Tuning a minibinder against a HicB-like antitoxin

The starting design is a helical minibinder of 82 residues, modelled against a HicB-like antitoxin domain-containing protein from Pseudohongiella nitratireducens. Its third helix lies across the target's strands and an adjoining acidic helix, with the first helix alongside and the second touching sites further along the target chain.

Target sequence: MNMLFTVIVHHDADSDYGVTVPDLAGCFSAGSTVEEALQNTKEAIECHLEGLLLDGEELPKISRLPEALEQDDRSARLAVIDVDIDGLSNDKERVNISLPRIALRAIDRAAGRAGKTRSAYIVDASLSASRTQ

Starting binder: MSKKEKYRELKIFRRALRDWLEPPERDPEGLIAEYEDVPEILKGRKRLLKVAVNMARYLDIELGGEDPELKALIERFKALAQ

Modelled complex:
């Protein structure tokens, strides 16, 4: 699934390129060239969307262009960035948790029967349970 | 910008700093499968740090390039993201 983000590229003659993402408040990036700035913005958008999903929030609806460029005359230009939602980074994170011993043994036995690690089983079972809600 | 949106931005920066300060190889009691994930975890942490650096570069542009402490922080974090 792909989402299209209209972004605003700002460039004054002696500065780096700055990029803002109107549909994602607080999402912005920069680069030394327009190509670098757009690639960096794509990565910033991906991290912003990952953060929304990690916080359990819905992704924004991207259905229209920004109403207008801001009237500041930083030579602003529009660009479009395509983000594959299914390709968002699934980086692993190490966490410490405390579980009741009996429950943990039951989890480990279930993981063994499924041919999964403890952590893979916990993820799969938890996500399956959230989908039945 | 809402309070929730400000917290998200703070979370991204705080998470990048935490992940950099607590590398996974310092936890020897992880699961065997989680040890196999350490290279991927480190790659993900550097990616997040790179995103934070480029956000700071945007802020430097907005400040007109007049904040030497921000410039020094950007250069320091760029080196760490390599």

All structures and binding effects here are computed rather than measured, and they may be mistaken. Each trial modifies the baseline, meaning the best design so far.

Trial 1 combines R47Y and L59N. The binder's R47 forms salt bridges with the target's E50 and D91, while L59 rests against the target's F28. Predicted binding under this pair is severely impaired. The model finds no dependable pose, so new contacts cannot be read. Giving up a charge pairing and a greasy contact together is a plausible cause.

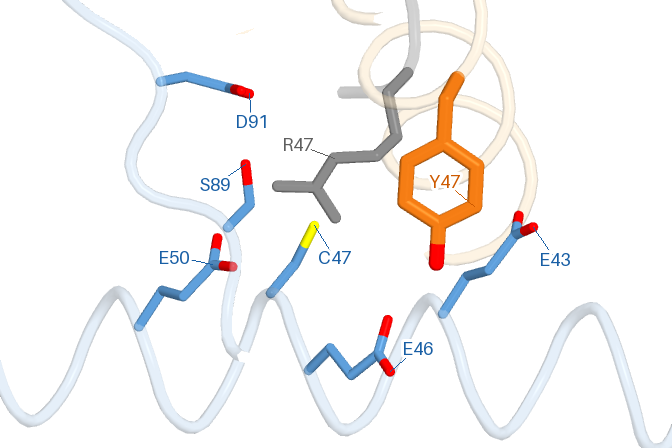
R47Y laid onto the earlier pose near E50 and D91, with the old side chain gray, the new one orange and target residues blue. Dashes in these pictures mark polar contacts in a single prediction; the discussion ignores those that don't recur across predictions.

Trial 2 makes E9N, A33V and N54D. E9 hydrogen bonds to the backbone of the target's G26, A33 has no lasting contact, and N54 hydrogen bonds to the target's N40. Introduced together, these substitutions greatly weaken modelled binding, and the pose becomes uncertain. Aspartate lacks asparagine's hydrogen bond donor and brings negative charge to an acidic surface, though the other changes may also contribute.

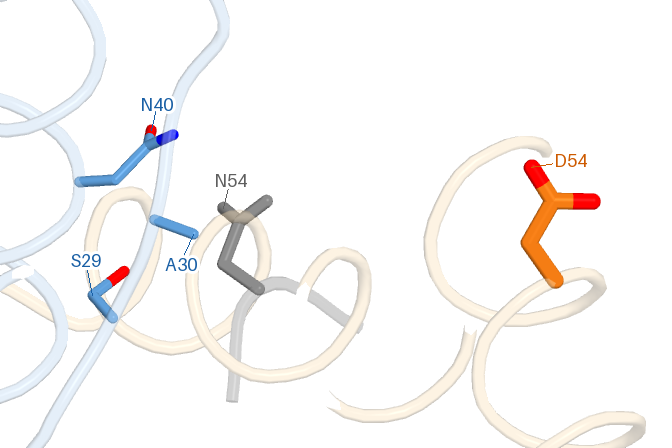
N54D overlaid on the earlier pose, beside the target's S29, A30 and N40.

Trial 3 pairs V51N with R57F. V51 sits against E43, A44 and C47 on the target's helix. R57 forms salt bridges with the target's D16 and E36, hydrogen bonds to S32 and touches G31. If both are applied, binding is expected to go down. No reliable placement emerges, perhaps because the swaps put a polar group in a snug spot and a nonpolar ring between two acids.

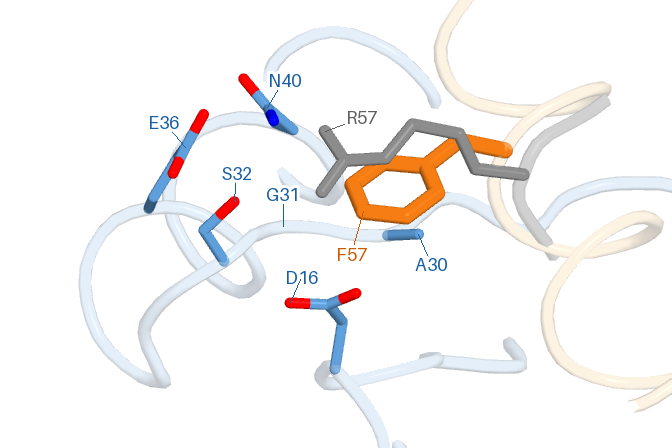
R57F among the target's D16, G31, S32 and E36.

Trial 4 brings R18H, N54M and R57W. The binder's R18 has no regular partner, whereas N54 and R57 hold the polar contacts around the target's N40, D16 and E36. The model suggests that affinity ends up far lower than before, and it cannot settle on a pose. Methionine and tryptophan are probably poor replacements for that polar network.

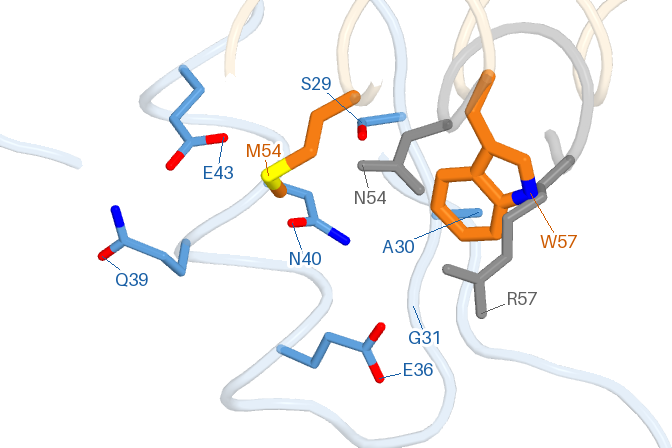
N54M and R57W superimposed on the earlier pose near the target's E36 and N40.

Trial 5 tests N54Q and Y58R. N54 engages the target's N40, and the ring of Y58 covers G18, T20, F28 and S29 on the target's strands. Computed binding is strongly impaired, with no trustworthy pose. Glutamine may be too long for the same hydrogen bond, and a flexible, charged arginine may cover the strands less well than a ring.

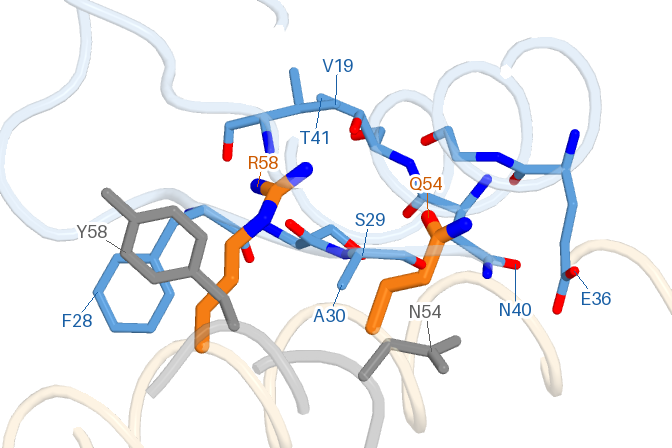
Y58R and N54Q laid onto the earlier pose by the target's F28, S29 and N40.

Trial 6 changes the same positions with N54L and Y58H, again replacing the partner of N40 and the ring over the strands. In this binder, the pair sharply reduces predicted binding. The placement is unresolved. Leucine cannot hydrogen bond through its side chain and histidine is a smaller, more polar ring, so either could be responsible.

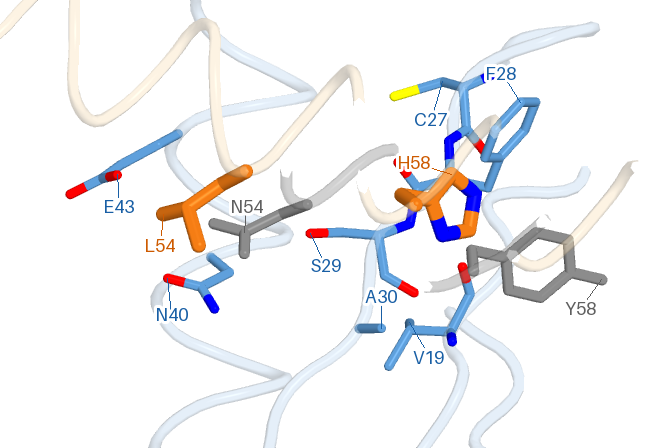
Y58H and N54L overlaid on the earlier pose near the target's F28, S29 and N40.

Trial 7 applies K50R and Y58F. The binder's K50 makes a salt bridge with the target's E43, and Y58 lies on the strands. With these applied, computed binding goes up, and this becomes the baseline. R50 keeps the salt bridge, while F58 keeps the tyrosine's contacts and adds V19. The binder's R47 now touches E43 and C47 and its Y35 reaches R94, although K11 loses its bridge to D55. Dropping the hydroxyl may let the ring seat more closely, but the two substitutions share the credit.

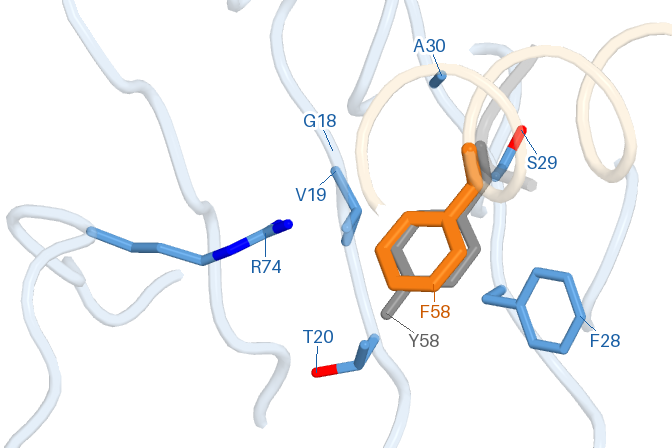
Y58F over the target's G18, V19, T20, F28 and S29.

Trial 8 introduces R18A and M55T, both near the binder's earlier sites of change. R18 still has no steady partner, and M55 leans on the target's F28. The model leaves affinity about where it was, so neither is kept. A18 makes no lasting contact. T55 touches F28 and hydrogen bonds to its backbone, while the binder's L59 loses touch with that residue. The gain and loss may cancel.

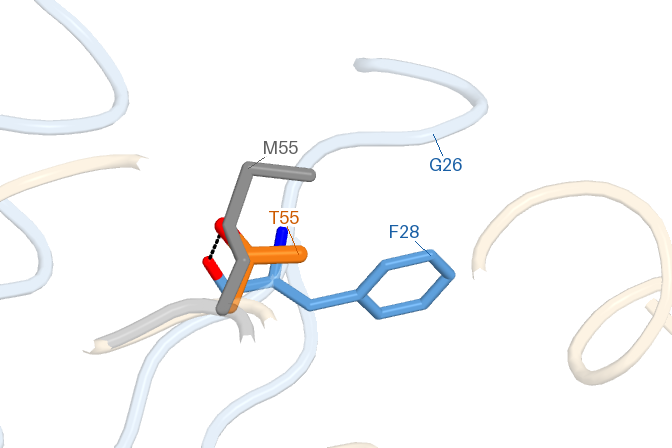
M55T next to the target's G26 and F28.

Trial 9 repeats R18A and M55T and adds D37K. M55 contacts the target's F28, but neither R18 nor D37, on the second helix, consistently touches the target in this baseline. Predicted binding is greatly improved, and all three carry forward. The pose shifts. A18 now rests on F28, which T55 only grazes. The binder's K3 and K4 reach the target's L54, and K3 pairs with D91, while Y35, E40 and I41 lose contacts with K92 or R94.

D37K is the only difference from trial 8, so it matters in this combination. Yet K37 has no steady target contact, leaving the gain without a direct explanation. Reversing its charge might favor the new pose or better suit an acidic target.

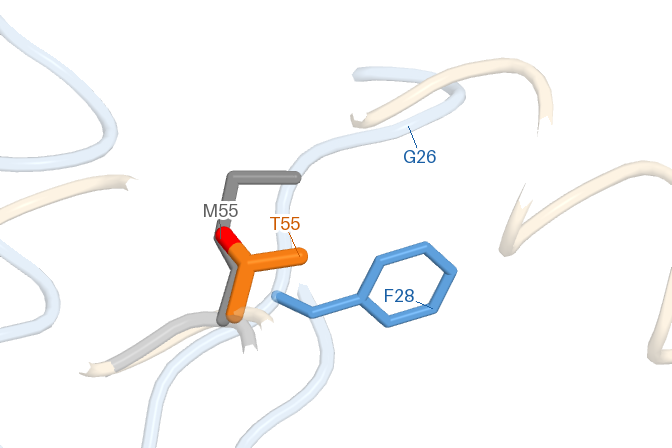
M55T with the target's G26 and F28.

Trial 10 makes R14K, R47Q and R57T. R14 now hydrogen bonds to the backbone of the target's G26 and A44. R47 touches E43 and pairs with E46 and E50, and R57 pairs with D16 and E36. Replacing all three badly impairs modelled binding. K14 merely brushes H48, Q47 retains only E43, and T57 only A30. New links from K11 to D55 and from T55 to the F28 backbone evidently do not compensate. Lysine preserves the charge at 14, but probably cannot span two backbone sites as arginine's broad tip does.

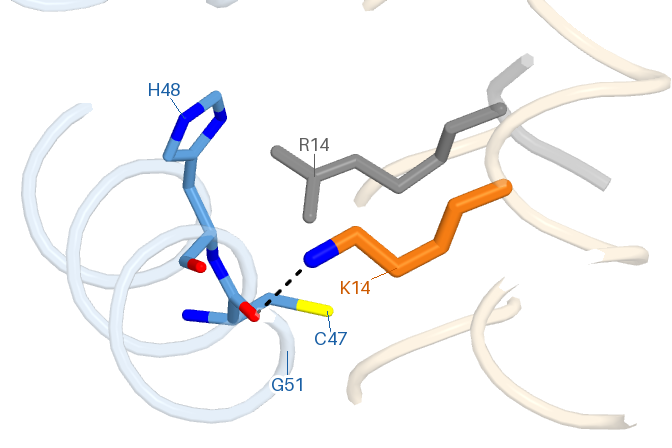
R14K near the target's C47, H48 and G51, with the old binder laid onto the new pose.

Trial 11 combines K3E, V38L and D67S. K3 touches the target's L54 and bridges to D91, while V38 and the loop residue D67 have no regular contacts. If these go in, binding is predicted to rise, giving a new baseline. E3 only skims L54, the binder's K4 loses that contact, and L38 and S67 remain without steady partners. The contacts do not explain the improvement, though they suggest the D91 bridge is dispensable.

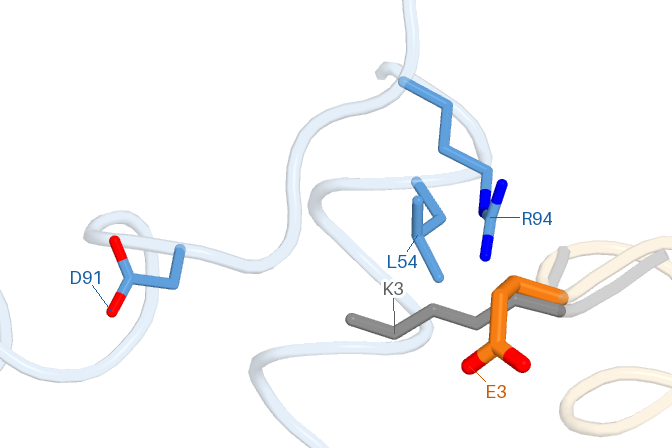
K3E beside the target's L54, D91 and R94.

Trial 12 tries E3Q and L17F. E3 has just that faint contact with L54, and L17 lies against the target's F28. The model puts affinity lower than before, and the baseline stands. Q3 lightly brushes D91, and F17 still meets F28. The larger ring may fit less comfortably, or the charge at 3 may matter, but the contacts offer no clear answer.

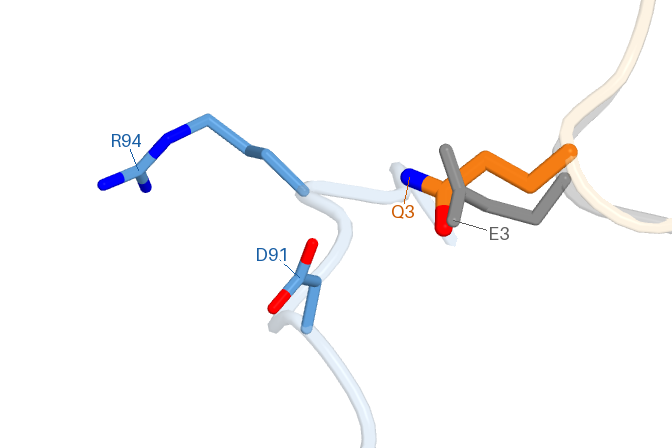
E3Q near the target's D91 and R94.

Trial 13 pairs N54S with R57H, replacing the hydrogen bond to the target's N40 and the arginine that links D16, E36 and S32. Computed binding is roughly preserved, and the baseline is unchanged. S54 hydrogen bonds to S29 and still touches N40. H57 hydrogen bonds to D16 and lies against A30 and G31. These compact polar residues seem to build an alternative network, so the two salt bridges are not indispensable.

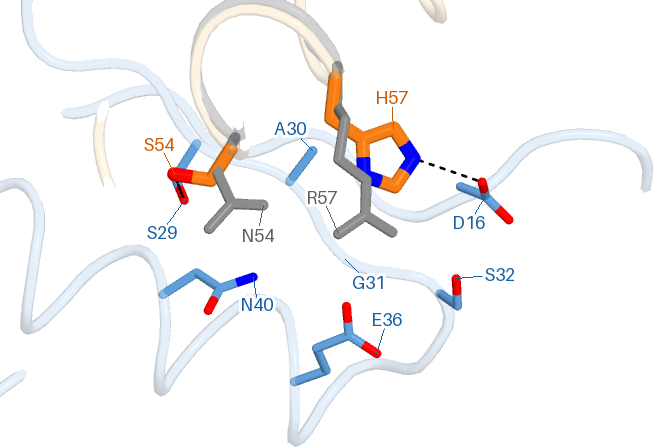
R57H and N54S among the target's D16, S29, A30, G31 and N40.

Trial 14 brings R47Y, L48R and R57Y. R47 touches the target's E43 and pairs with E50, L48 is only just in reach of C47, and R57 bridges D16 and E36. Together they cut predicted binding substantially. Y47 hydrogen bonds to the backbone of E43 and C47, R48 takes over the E50 bridge, and Y57 hydrogen bonds to D16, while the binder's R50 stops packing against E43. These contacts look reasonable and do not readily explain the drop. Bulky rings and a new charge at 48 may strain the fit.

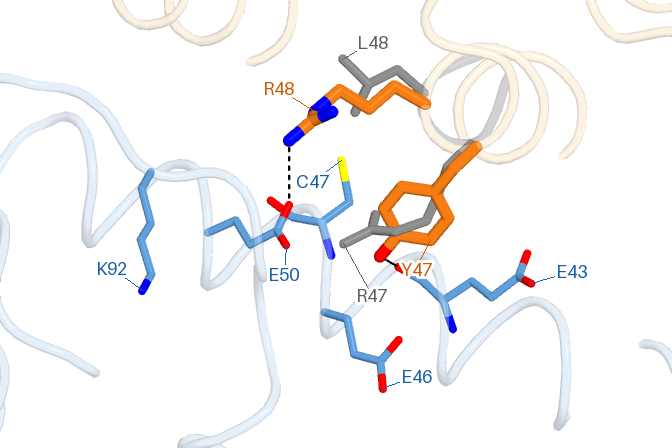
R47Y and L48R along the target's E43, E46, C47 and E50.

Trial 15 applies R47E, V51F and R57F. The two arginines pair with the target's E50, D16 and E36, and V51 nestles against E43, A44 and C47. With these changes, expected binding falls steeply, and the model offers no credible pose. Glutamate would face like charges, F51 may be too large, and F57 cannot supply polar contacts.

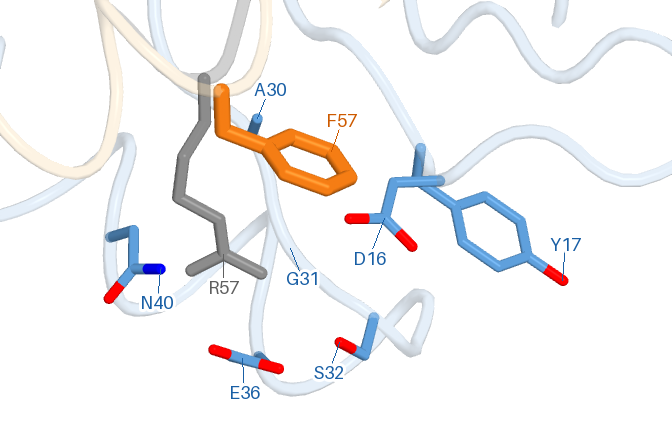
R57F superimposed on the earlier pose near the target's D16, S32 and E36.

Trial 16 makes R8V, A18T and T55F. R8 forms a salt bridge with the target's D55, A18 touches F28, and T55 hydrogen bonds to the F28 backbone in this baseline. The model suggests a much lower affinity. V8 hardly reaches D55, T18 only grazes G26 and F28, and F55 contacts F28 without the hydrogen bond. The binder's unchanged R14 also loses both backbone hydrogen bonds. Added bulk around F28 may displace the first helix, compounding the lost salt bridge.

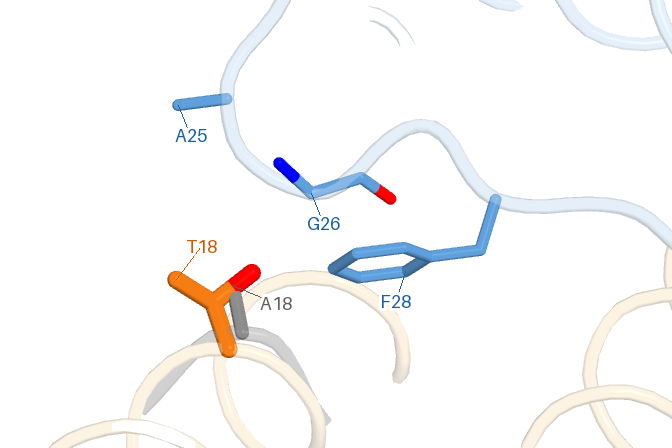
A18T beside the target's A25, G26 and F28.

Trial 17 tests L21E, R50F and R57H. L21 rests on the target's F28, R50 lies along E43 and pairs with it, and R57 holds D16 and E36. Modelled binding is heavily impaired, with no dependable pose. Since H57 is tolerated alongside S54 in trial 13, suspicion falls more on placing a charge against F28 and removing the partner of E43.

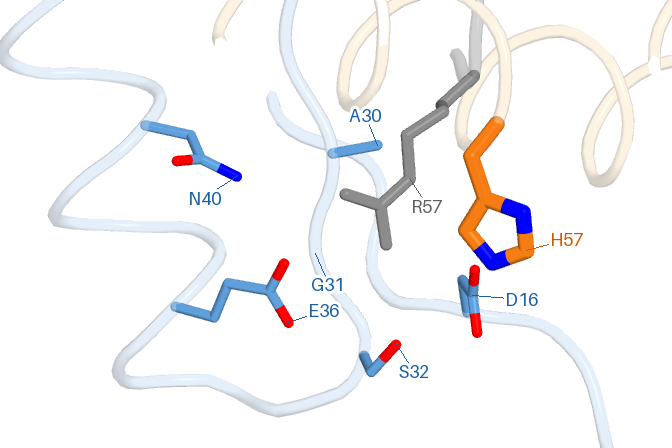
R57H overlaid on the earlier pose by the target's D16, G31 and E36.

Trial 18 introduces R50K and I61V. R50 packs and pairs with the target's E43, and I61 touches D16. These conservative substitutions reduce predicted binding and are not kept. K50 and V61 retain those contacts, but the binder's R47 and V51 both lose touch with E43. Smaller side chains may loosen the seating of the third helix, though their effects cannot be separated.

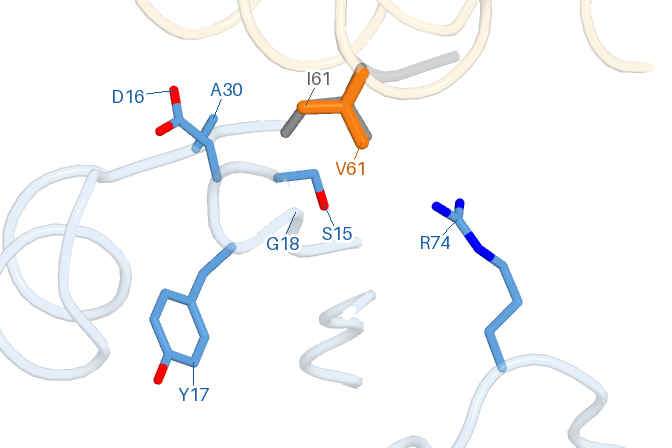
I61V near the target's S15, D16 and Y17.

The best design overall comes from trial 11 and carries K3E, R18A, D37K, V38L, K50R, M55T, Y58F and D67S. Its predicted binding is far better than the start's, and the model is confident in its interface.

Final binder: MSEKEKYRELKIFRRALADWLEPPERDPEGLIAEYEKLPEILKGRKRLLRVAVNTARFLDIELGGESPELKALIERFKALAQ

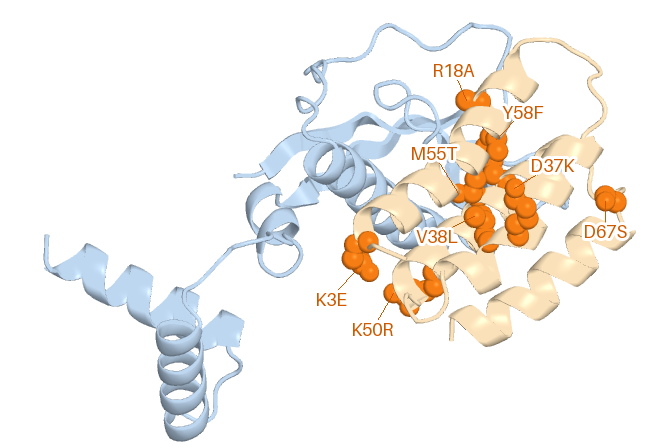
The final complex, with the target pale blue, the binder pale orange and side chains that differ from the start as orange spheres.

The predictions favor a binder that surrounds the target's F28 with well-fitted nonpolar side chains: L17, A18 and L21 from the first helix, and F58 lying across the strands. T55 adds a hydrogen bond to the F28 backbone, and R14 anchors to the backbone of G26 and A44. Along the target's helix, compact V51 fits against A44 and C47, while Y7 touches C47, G51 and L54 and hydrogen bonds to E50.

Around this center, the models favor positive residues facing acids: R8 with D55, K11 with E57, R47 with E50, R50 with E43, and R57 with D16 and E36, with I61 also against D16. Position 54 suits a small polar residue, and serine there with histidine at 57 is a comparable alternative. Lysine at 37 helps in combination with A18 and T55, despite lacking a steady contact.

Most of these lessons come from grouped substitutions, so they remain inferences. With that caution, the predictions argue against large aromatics at 47, 50, 51 and 57, acids at 21, 47 and 54, extra bulk or charge around the target's F28, and replacements for R14 that give up its backbone hydrogen bonds.